The target was the acid stress chaperone HdeB from Hyphomicrobiales, and the binder was a nanobody. The site was a mostly helical surface, with hydrophobic side chains among polar and charged ones.

Target sequence: MTRRFTAVTTLLAPTLVAAALGFASPATAEKIDLSTTTCKQFLTSSKDDITITLAWLDAYYKDEDAPPVIDSDKLAANAVKLAEYCAANPTIGLITAADKLFD

Starting nanobody: QLQLVESGGGLVQAGGSMRLSCAASGTIKGYLIGWHRQAPGKQRELVAKIFSSITHYDDSVKGRFTISRDNTKNTVYLQMNSLKVEDTAVYYCAANFFGDLSYDYWGQGTQVTVSS

Structure prediction before any mutation:
């Protein structure tokens, strides 16, 4: 019976990297009801919301049998028509403007 | 390809006024044009934007800043009144053709420094 005791206690304190637990606000999923959006609200909305809205309108006013193609030049030309009409008529509904131009 | 050049920045005392200019290399018709600013260590934020006659302002500058445009000079202006130290930033002019998904155009920026 021979017990060997070798105690080498090297206490390396673990460096606590305090992860800054930044409170990130949860992203809120929000409906965009275009039937209540005015032309002014459309023109003053965020670039992301303008982009999403234009893409939706491009699809909404296509013929039922149109191929699933996004034509960026046509989308931009129609977007300018809508934006210019909306700038001249800021208090009307966006869908009213879009119906007039594209329906 | 649209090129944007900002001018009019500099040093101003708090309570003072300054006008920034954004000169475009071509027509600004059909463009959404905005002023953004970036203070040291902060994210770039929208200050004001204009499309045709329709304007929008960040709440922090509403009533003090006015965005305007001159289509004959292809230039957009930011009139800044009642300047505060917190308005100190690099100010950028940015533009995109309305509905164009491919590009934003940015100027090089102009420094605005508000001293107390």
């Amino acid at each position: 019976m021979t017990r060997r005791f070798t105690a080498v206690t090297t206490l390396l304190a673990p460096t606590l990297v305090a992860a800054a637990l930044g409170f990130a606000s949860p992203a809120t999923a929000e409906k965009i009801d275009l039937s209540t959006t005015t032309c002014k609200q459309f023109l003053t909305s965020s670039k992301d919301d303008i982009t999403i809205t234009l893409a939706w309108l491009d699809a909404y006013y296509k013929d039922e049998d149109a191929p699933p193609v996004i034509d960026s030049d046509k989308l931009a030309a129609n977007a300018v028509k809508l934006a210019e009409y909306c700038a001249a008529n800021p208090t009307i509904g966006l869908i009213t403007a879009a119906d007039k131009l594209f329906d | 390809q649209l090129q944007l050049v900002e001018s009019g920045g500099g040093l101003v005392q708090a309570g003072g006024s300054m006008r920034l200019s954004c000169a475009a290399s071509g027509t600004i018709k059909g463009y959404l044009i905005g002023w953004h600013r970036q203070a040291p260590g902060k994210q770039r934020e929208l200050v004001a934007k204009i499309f045709s006659s329709i304007t929008h302002y960040d709440d922090s500058v509403k009533g003090r800043f006015t965005i305007s445009r001159d289509n004959t000079k292809n230039t957009v202006y930011l009139q800044m009144n009642s300047l505060k130290v917190e308005d100190t930033a690099v100010y950028y002019c940015a533009a995109n053709f309305f509905g164009d998904l491919s590009y934003d155009y940015w100027g090089q920026g102009t420094q605005v420094t508000v001293s107390s």

All structures and binding outcomes here were computed predictions, and none was measured in an experiment. Residues are numbered sequentially along each chain, not by an antibody scheme.

At the start, the nanobody's CDR2 lay against target Leu43 to Ser45 and residues between Ala83 and Pro90. Its CDR3 covered hydrophobic target residues, including Ile50 and Val80, and formed a salt bridge with target Lys47. Each candidate was made from and compared with the reference, the best design so far, initially the starting nanobody.

## Candidate 1

Replacing His56 with Asp in CDR2 left predicted binding about the same. Both side chains rested against target Thr44, suggesting that this contact did not need the histidine ring. The reference was unchanged.

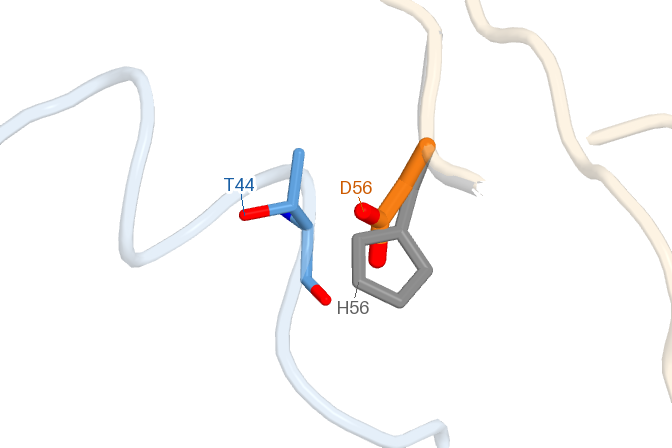
His56 to Asp beside target Thr44, with the old side chain gray, the new one orange and the target blue. Here and below, any dashes link polar atoms that lie close in one sampled model; a bond that most other predictions lack is treated as absent in the text.

## Candidate 2

His56 to Asp together with Gly99 to Ala in CDR3 was predicted to bind far more weakly and was dropped. Asp56 still met target Thr44. Gly99 had only grazed the target, whereas Ala99 pressed on target Ala76, and binder Phe98 lost target Ala79. Since Asp56 alone had been neutral, the added methyl group was the likelier cause, perhaps through crowding.

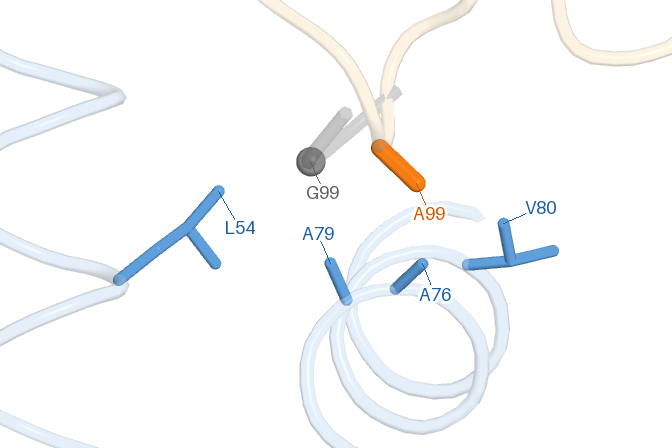
Gly99 to Ala near target Leu54, Ala76, Ala79 and Val80.

## Candidate 3

With Asn96 to Leu in CDR3, the nanobody was predicted to bind more tightly and became the reference. Asparagine had hardly reached target Lys47, while leucine lay against it, plausibly suiting the lysine's hydrocarbon stem. Binder Leu101 gained a backbone hydrogen bond to that lysine and contact with target Ile50. In CDR2, Ile54 traded target Leu43 for Lys40, and Phe51 lost target Glu84.

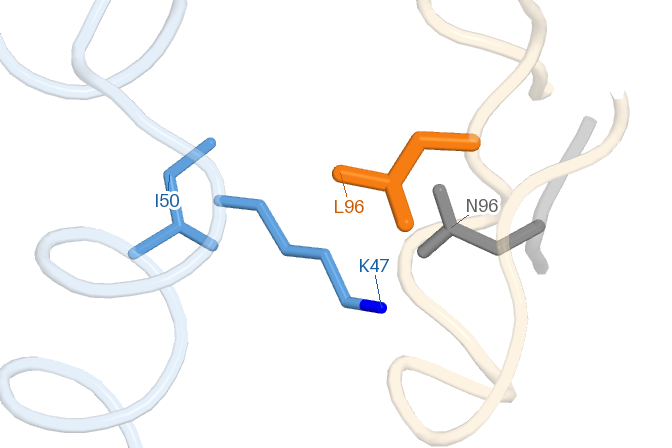
Asn96 to Leu with target Lys47 and Ile50.

## Candidate 4

Lys49 to Thr in CDR2 and Phe98 to Pro in CDR3 gave much weaker predicted binding, and neither was kept. Lys49 had hydrogen-bonded to the backbone of target Thr44 and Ser45, and Phe98 had nestled among target Phe42, Leu43, Ile50 and Ala83. Threonine lacks lysine's reach and proline constrains a loop, so either could have mattered, but the candidate could not be placed reliably on the target.

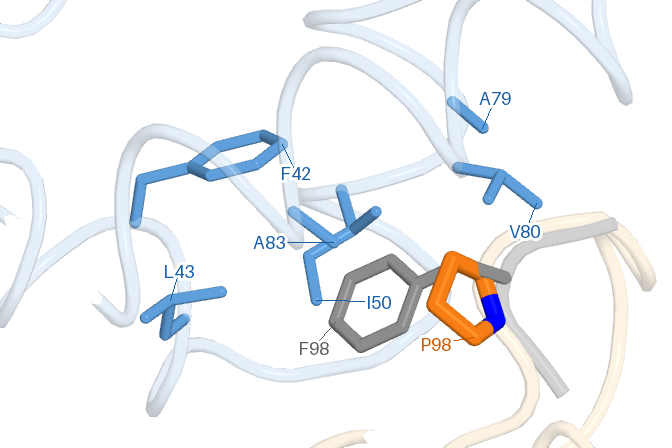
Phe98 to Pro with target Phe42, Leu43, Ile50, Ala79, Val80 and Ala83.

## Candidate 5

Phe98 to Pro with Leu101 to Trp, both in CDR3, was predicted to bind far more weakly and was discarded. No dependable binding geometry emerged. Besides removing the Phe98 ring, the pair put a bulky indole where leucine had fitted against target Ile50 and Thr51. Proline was a suspect shared with candidate 4, though it was not tested alone.

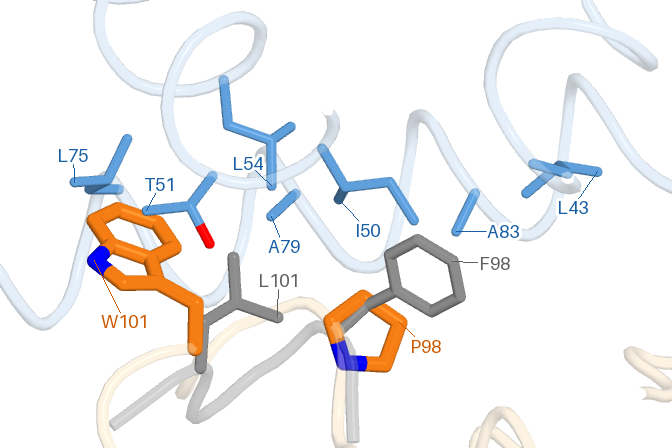
Phe98 to Pro and Leu101 to Trp with target residues including Leu43, Ile50, Thr51 and Ala83.

## Candidate 6

His56 to Asp, now on the Leu96 reference, was predicted to bind about as tightly as that reference. Contact with target Thr44 again survived the change in shape and charge. The replacement was not carried forward.

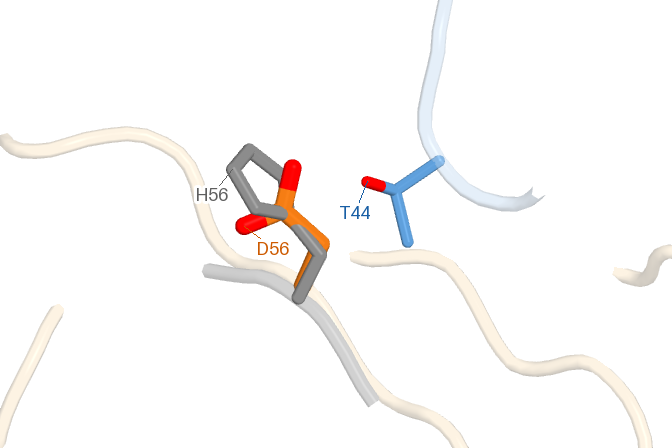
His56 to Asp next to target Thr44.

## Candidate 7

Ile54 to Val in CDR2 and Phe98 to Ile in CDR3 tightened predicted binding, and both entered the reference. The nanobody shifted on the target. Position 54 moved from target Lys40 and Pro90 to Leu43 and Ala87. Position 98 gave up target Phe42, Leu43 and Ile50, kept Ala83 and added Val80, while binder Phe51 regained target Glu84. Smaller hydrophobic side chains may have allowed better seating, but their separate effects were unknown.

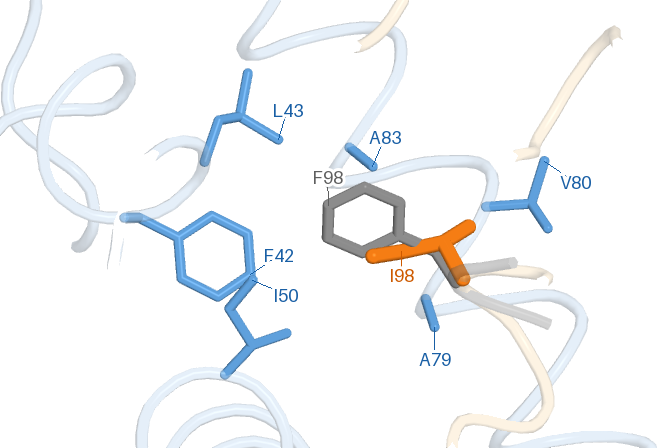
Phe98 to Ile among target Phe42, Leu43, Ile50, Ala79, Val80 and Ala83.

## Candidate 8

Carrying Ser53 to Gly in CDR2 and Asp104 to Ile in CDR3, this candidate was predicted to bind much more weakly and was set aside. Ser53 had only brushed target Ala87, but Asp104 had supplied the salt bridge to target Lys47. Neither new residue held a steady contact, and the nanobody shifted, with its Ile98 reaching target Ile50. The lost charge pair was a plausible cause, though glycine may also have loosened CDR2.

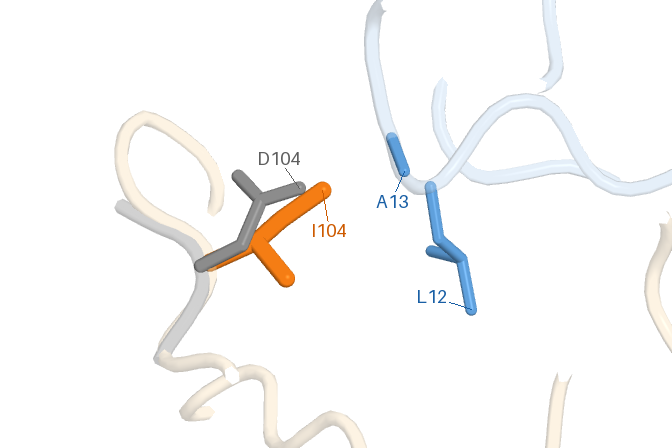
Asp104 to Ile with target Leu12 and Ala13, the old binder laid onto the new pose.

## Candidate 9

On its own, Gly99 to Ala was predicted to weaken binding, so glycine stayed. Glycine had skimmed target Ala76, Ala79 and Val80, and alanine made only faint contact with Ala76 and Val80. Binder Phe97 lost target Val80 and binder Phe51 lost target Glu84, although binder Val54 gained target Lys40. Even a methyl group here seemed to disturb the fit of the loop.

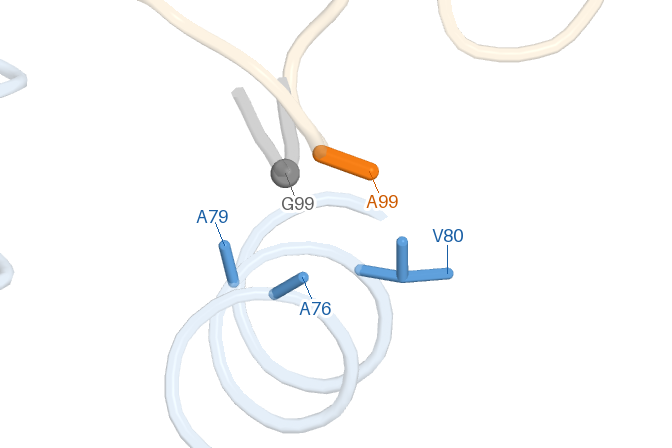
Gly99 to Ala facing target Ala76, Ala79 and Val80.

## Candidate 10

Phe51 to Pro in CDR2 plus Leu101 to Pro in CDR3 was predicted to bind far more weakly, and the reference stood. Phe51 had covered target Leu43, Ala83, Glu84 and Ala87, and Leu101 had met target Lys47, Ile50 and Thr51. The new complex was too uncertain to read. Proline could have cost that packing and, lacking an amide hydrogen, disrupted backbone hydrogen bonding.

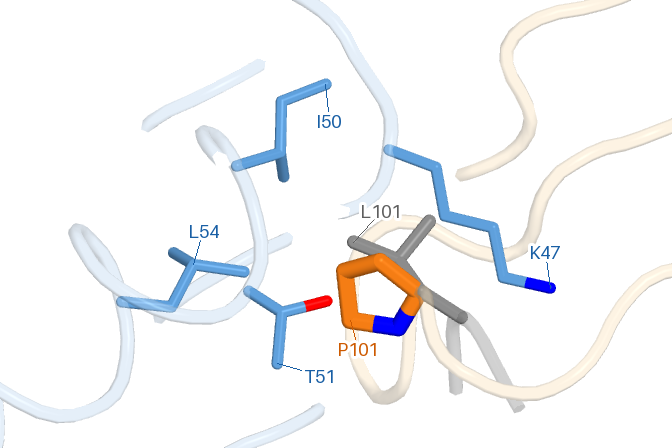
Leu101 to Pro with target Lys47, Ile50, Thr51 and Leu54.

## Candidate 11

Two CDR1 replacements, Gly30 to Asn and Leu32 to Ile, gave a design predicted to bind more tightly, which became the reference. Gly30 had made no lasting contact, whereas Asn30 lay against target Glu84 and hydrogen-bonded to it. Position 32 stayed at the fringe of target Leu43 and Ile50. Binder Phe51 lost target Glu84, and binder Val54 gained target Lys40. An amide pairing with a carboxylate offered a natural explanation, but neither replacement was isolated.

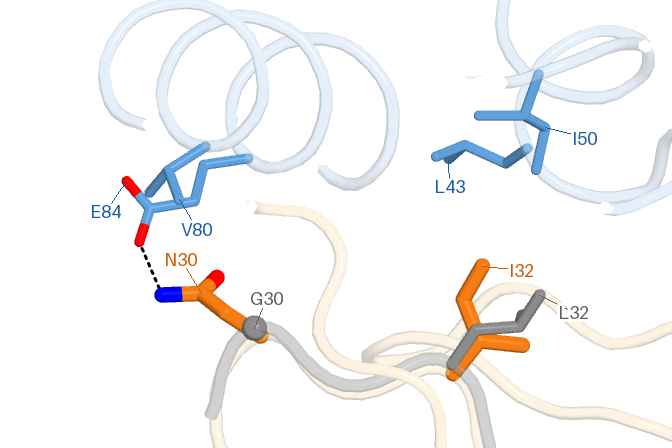
Gly30 to Asn and Leu32 to Ile with target Leu43, Ile50, Val80 and Glu84.

## Candidate 12

Predicted binding fell sharply with Val54 to Trp in CDR2, and valine was retained. Tryptophan kept target Leu43 and Ala87 but exchanged Lys40 for Thr44. Binder Lys49 lost its packing against target Thr44, and binder Asn30 left target Glu84 for Val80, losing its hydrogen bond. Although other contacts formed, the large ring appeared to displace better ones.

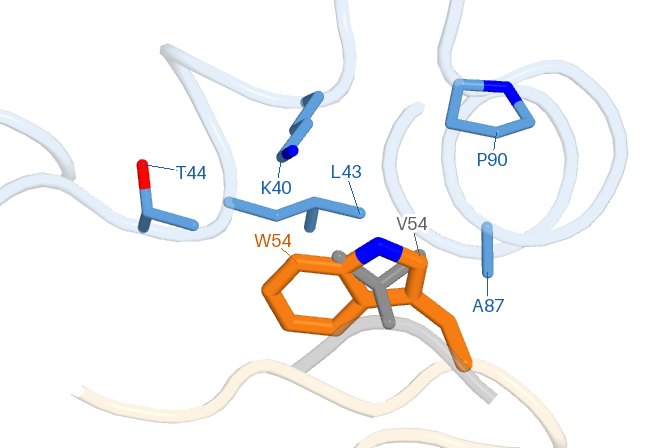
Val54 to Trp among target Lys40, Leu43, Thr44, Ala87 and Pro90.

## Candidate 13

Ser53 to Thr and His56 to Asp, both in CDR2, made no clear difference to predicted binding and were not adopted. Threonine, like serine, scarcely reached target Ala87, and Asp56 stayed on target Thr44. Both positions seemed to tolerate these polar exchanges.

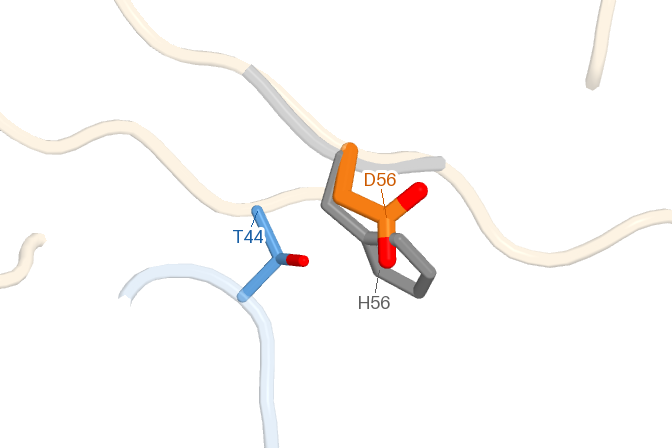
His56 to Asp alongside target Thr44.

## Candidate 14

With Gly99 to Asn and Leu101 to Ser in CDR3, the nanobody was predicted to bind much more weakly, and the pair was dropped. Asn99 made firmer contact than glycine had, against target Leu54 and Ala79. However, Ser101 lost leucine's packing on target Ile50 and Thr51 and its backbone hydrogen bond to target Lys47. Binder Asn30 also lost target Glu84. Added bulk at 99, lost hydrophobic surface at 101, or both could have been responsible.

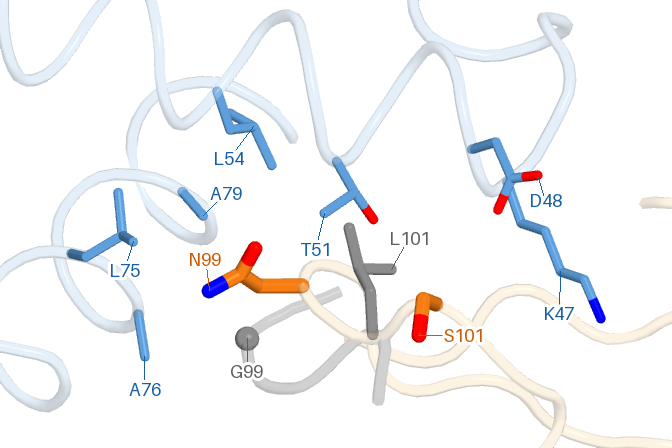
Leu101 to Ser and Gly99 to Asn with target residues including Lys47, Thr51, Leu54 and Ala79.

## Candidate 15

Asn30 to Tyr in CDR1 with Leu101 to Thr in CDR3 was predicted to bind about as well as the reference, which stayed in place. Tyr30 lost the hydrogen bond to target Glu84 but lay against both it and Val80. Thr101 gave up target Lys47 and Ile50, yet hydrogen-bonded to target Thr51 through backbone and side chain. The new interactions may have balanced the lost ones.

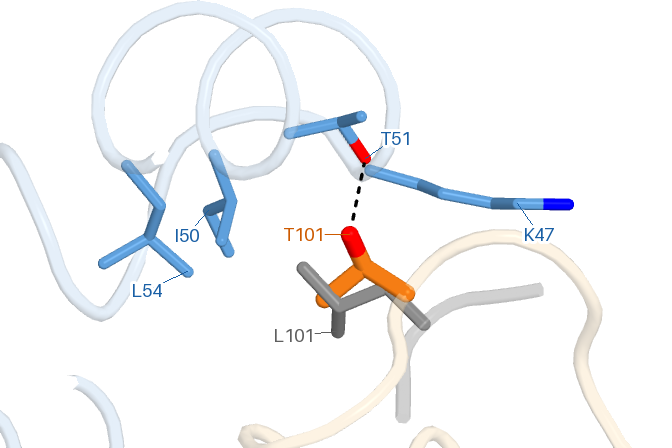
Leu101 to Thr near target Lys47, Ile50, Thr51 and Leu54.

## Candidate 16

Asn30 to Ile and Ile32 to Trp in CDR1 greatly weakened predicted binding and were not kept. Ile30 could not form the side-chain hydrogen bond to target Glu84. Trp32 pressed on target Leu43 and Ile50, which isoleucine had only grazed, but binder Lys49 lost its bond to the backbone of target Thr44. The extra packing apparently did not offset the polar losses.

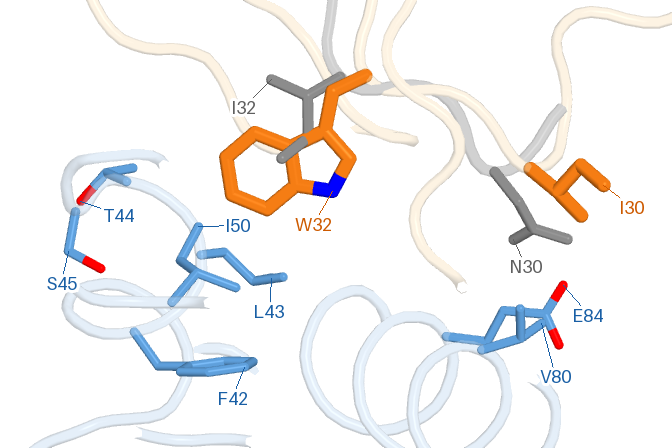
Ile32 to Trp and Asn30 to Ile with target residues including Leu43, Thr44, Ile50 and Glu84.

## Candidate 17

Val54 to Lys in CDR2 combined with Asp104 to Leu in CDR3 was predicted to bind far more weakly and was rejected. The modelled placement was unreliable, leaving only the old contacts as a guide. Valine had sat against target Lys40, Leu43 and Ala87, probably a poor setting for a positive charge, and leucine could not replace the salt bridge to target Lys47.

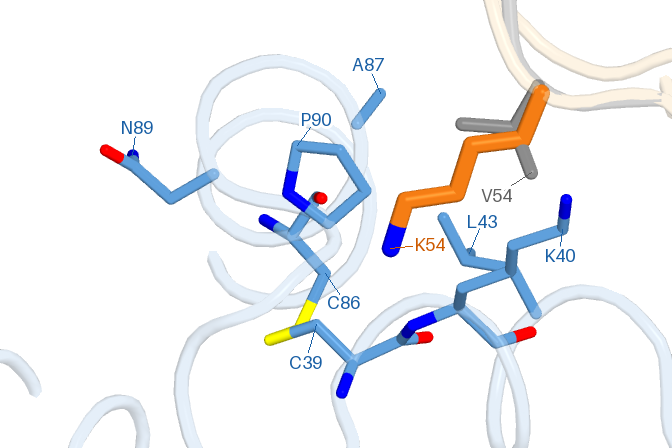
Val54 to Lys, laid onto the earlier design's pose, with target residues including Lys40, Leu43, Ala87 and Pro90.

## The resulting design

Candidate 11 was the best overall, with a confidently modelled interface, and was predicted to bind far more tightly than the start. It carried Gly30 to Asn, Leu32 to Ile, Ile54 to Val, Asn96 to Leu and Phe98 to Ile.

Final nanobody: QLQLVESGGGLVQAGGSMRLSCAASGTIKNYIIGWHRQAPGKQRELVAKIFSSVTHYDDSVKGRFTISRDNTKNTVYLQMNSLKVEDTAVYYCAALFIGDLSYDYWGQGTQVTVSS

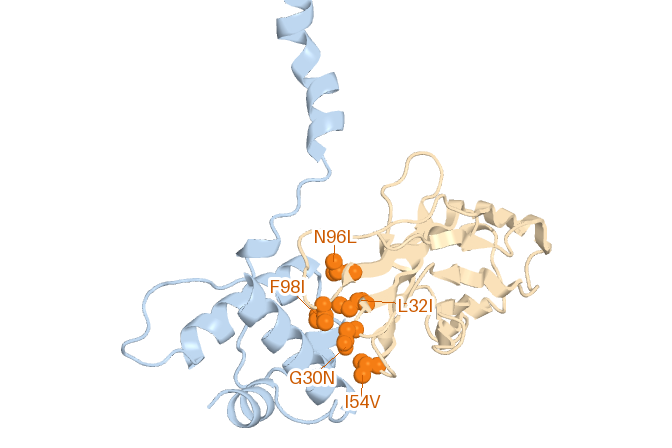
The whole final complex, with the target pale blue, the binder pale orange and side chains that differ from the start as orange spheres.

## What the predictions favored

The predictions favored hydrophobic cover from both CDR2 and CDR3: binder Phe51 and Val54 over target Leu43 and Ala87, binder Phe97 and Ile98 around target Val80, and binder Leu101 on target Ile50 and Thr51. Leucine at binder position 96, against target Lys47, was the only gain shown by a single replacement.

Polar contacts completed the modelled interface: binder Asp104 paired with target Lys47, binder Lys49 reached the backbone of target Thr44 and Ser45, and binder Asn30 hydrogen-bonded to target Glu84. Their individual worth was inferred only from paired changes. Binder position 56 accepted histidine or aspartate, and Tyr30 with Thr101 was tolerated as a pair.

The predictions favored keeping glycine at binder position 99 and a compact hydrophobic residue at 54, where tryptophan was costly. On the less direct evidence of paired replacements, they also argued against proline in the contacting loops, a hydrophobic residue in place of Asp104, lysine at 54, serine at 101 and tryptophan at 32 or 101.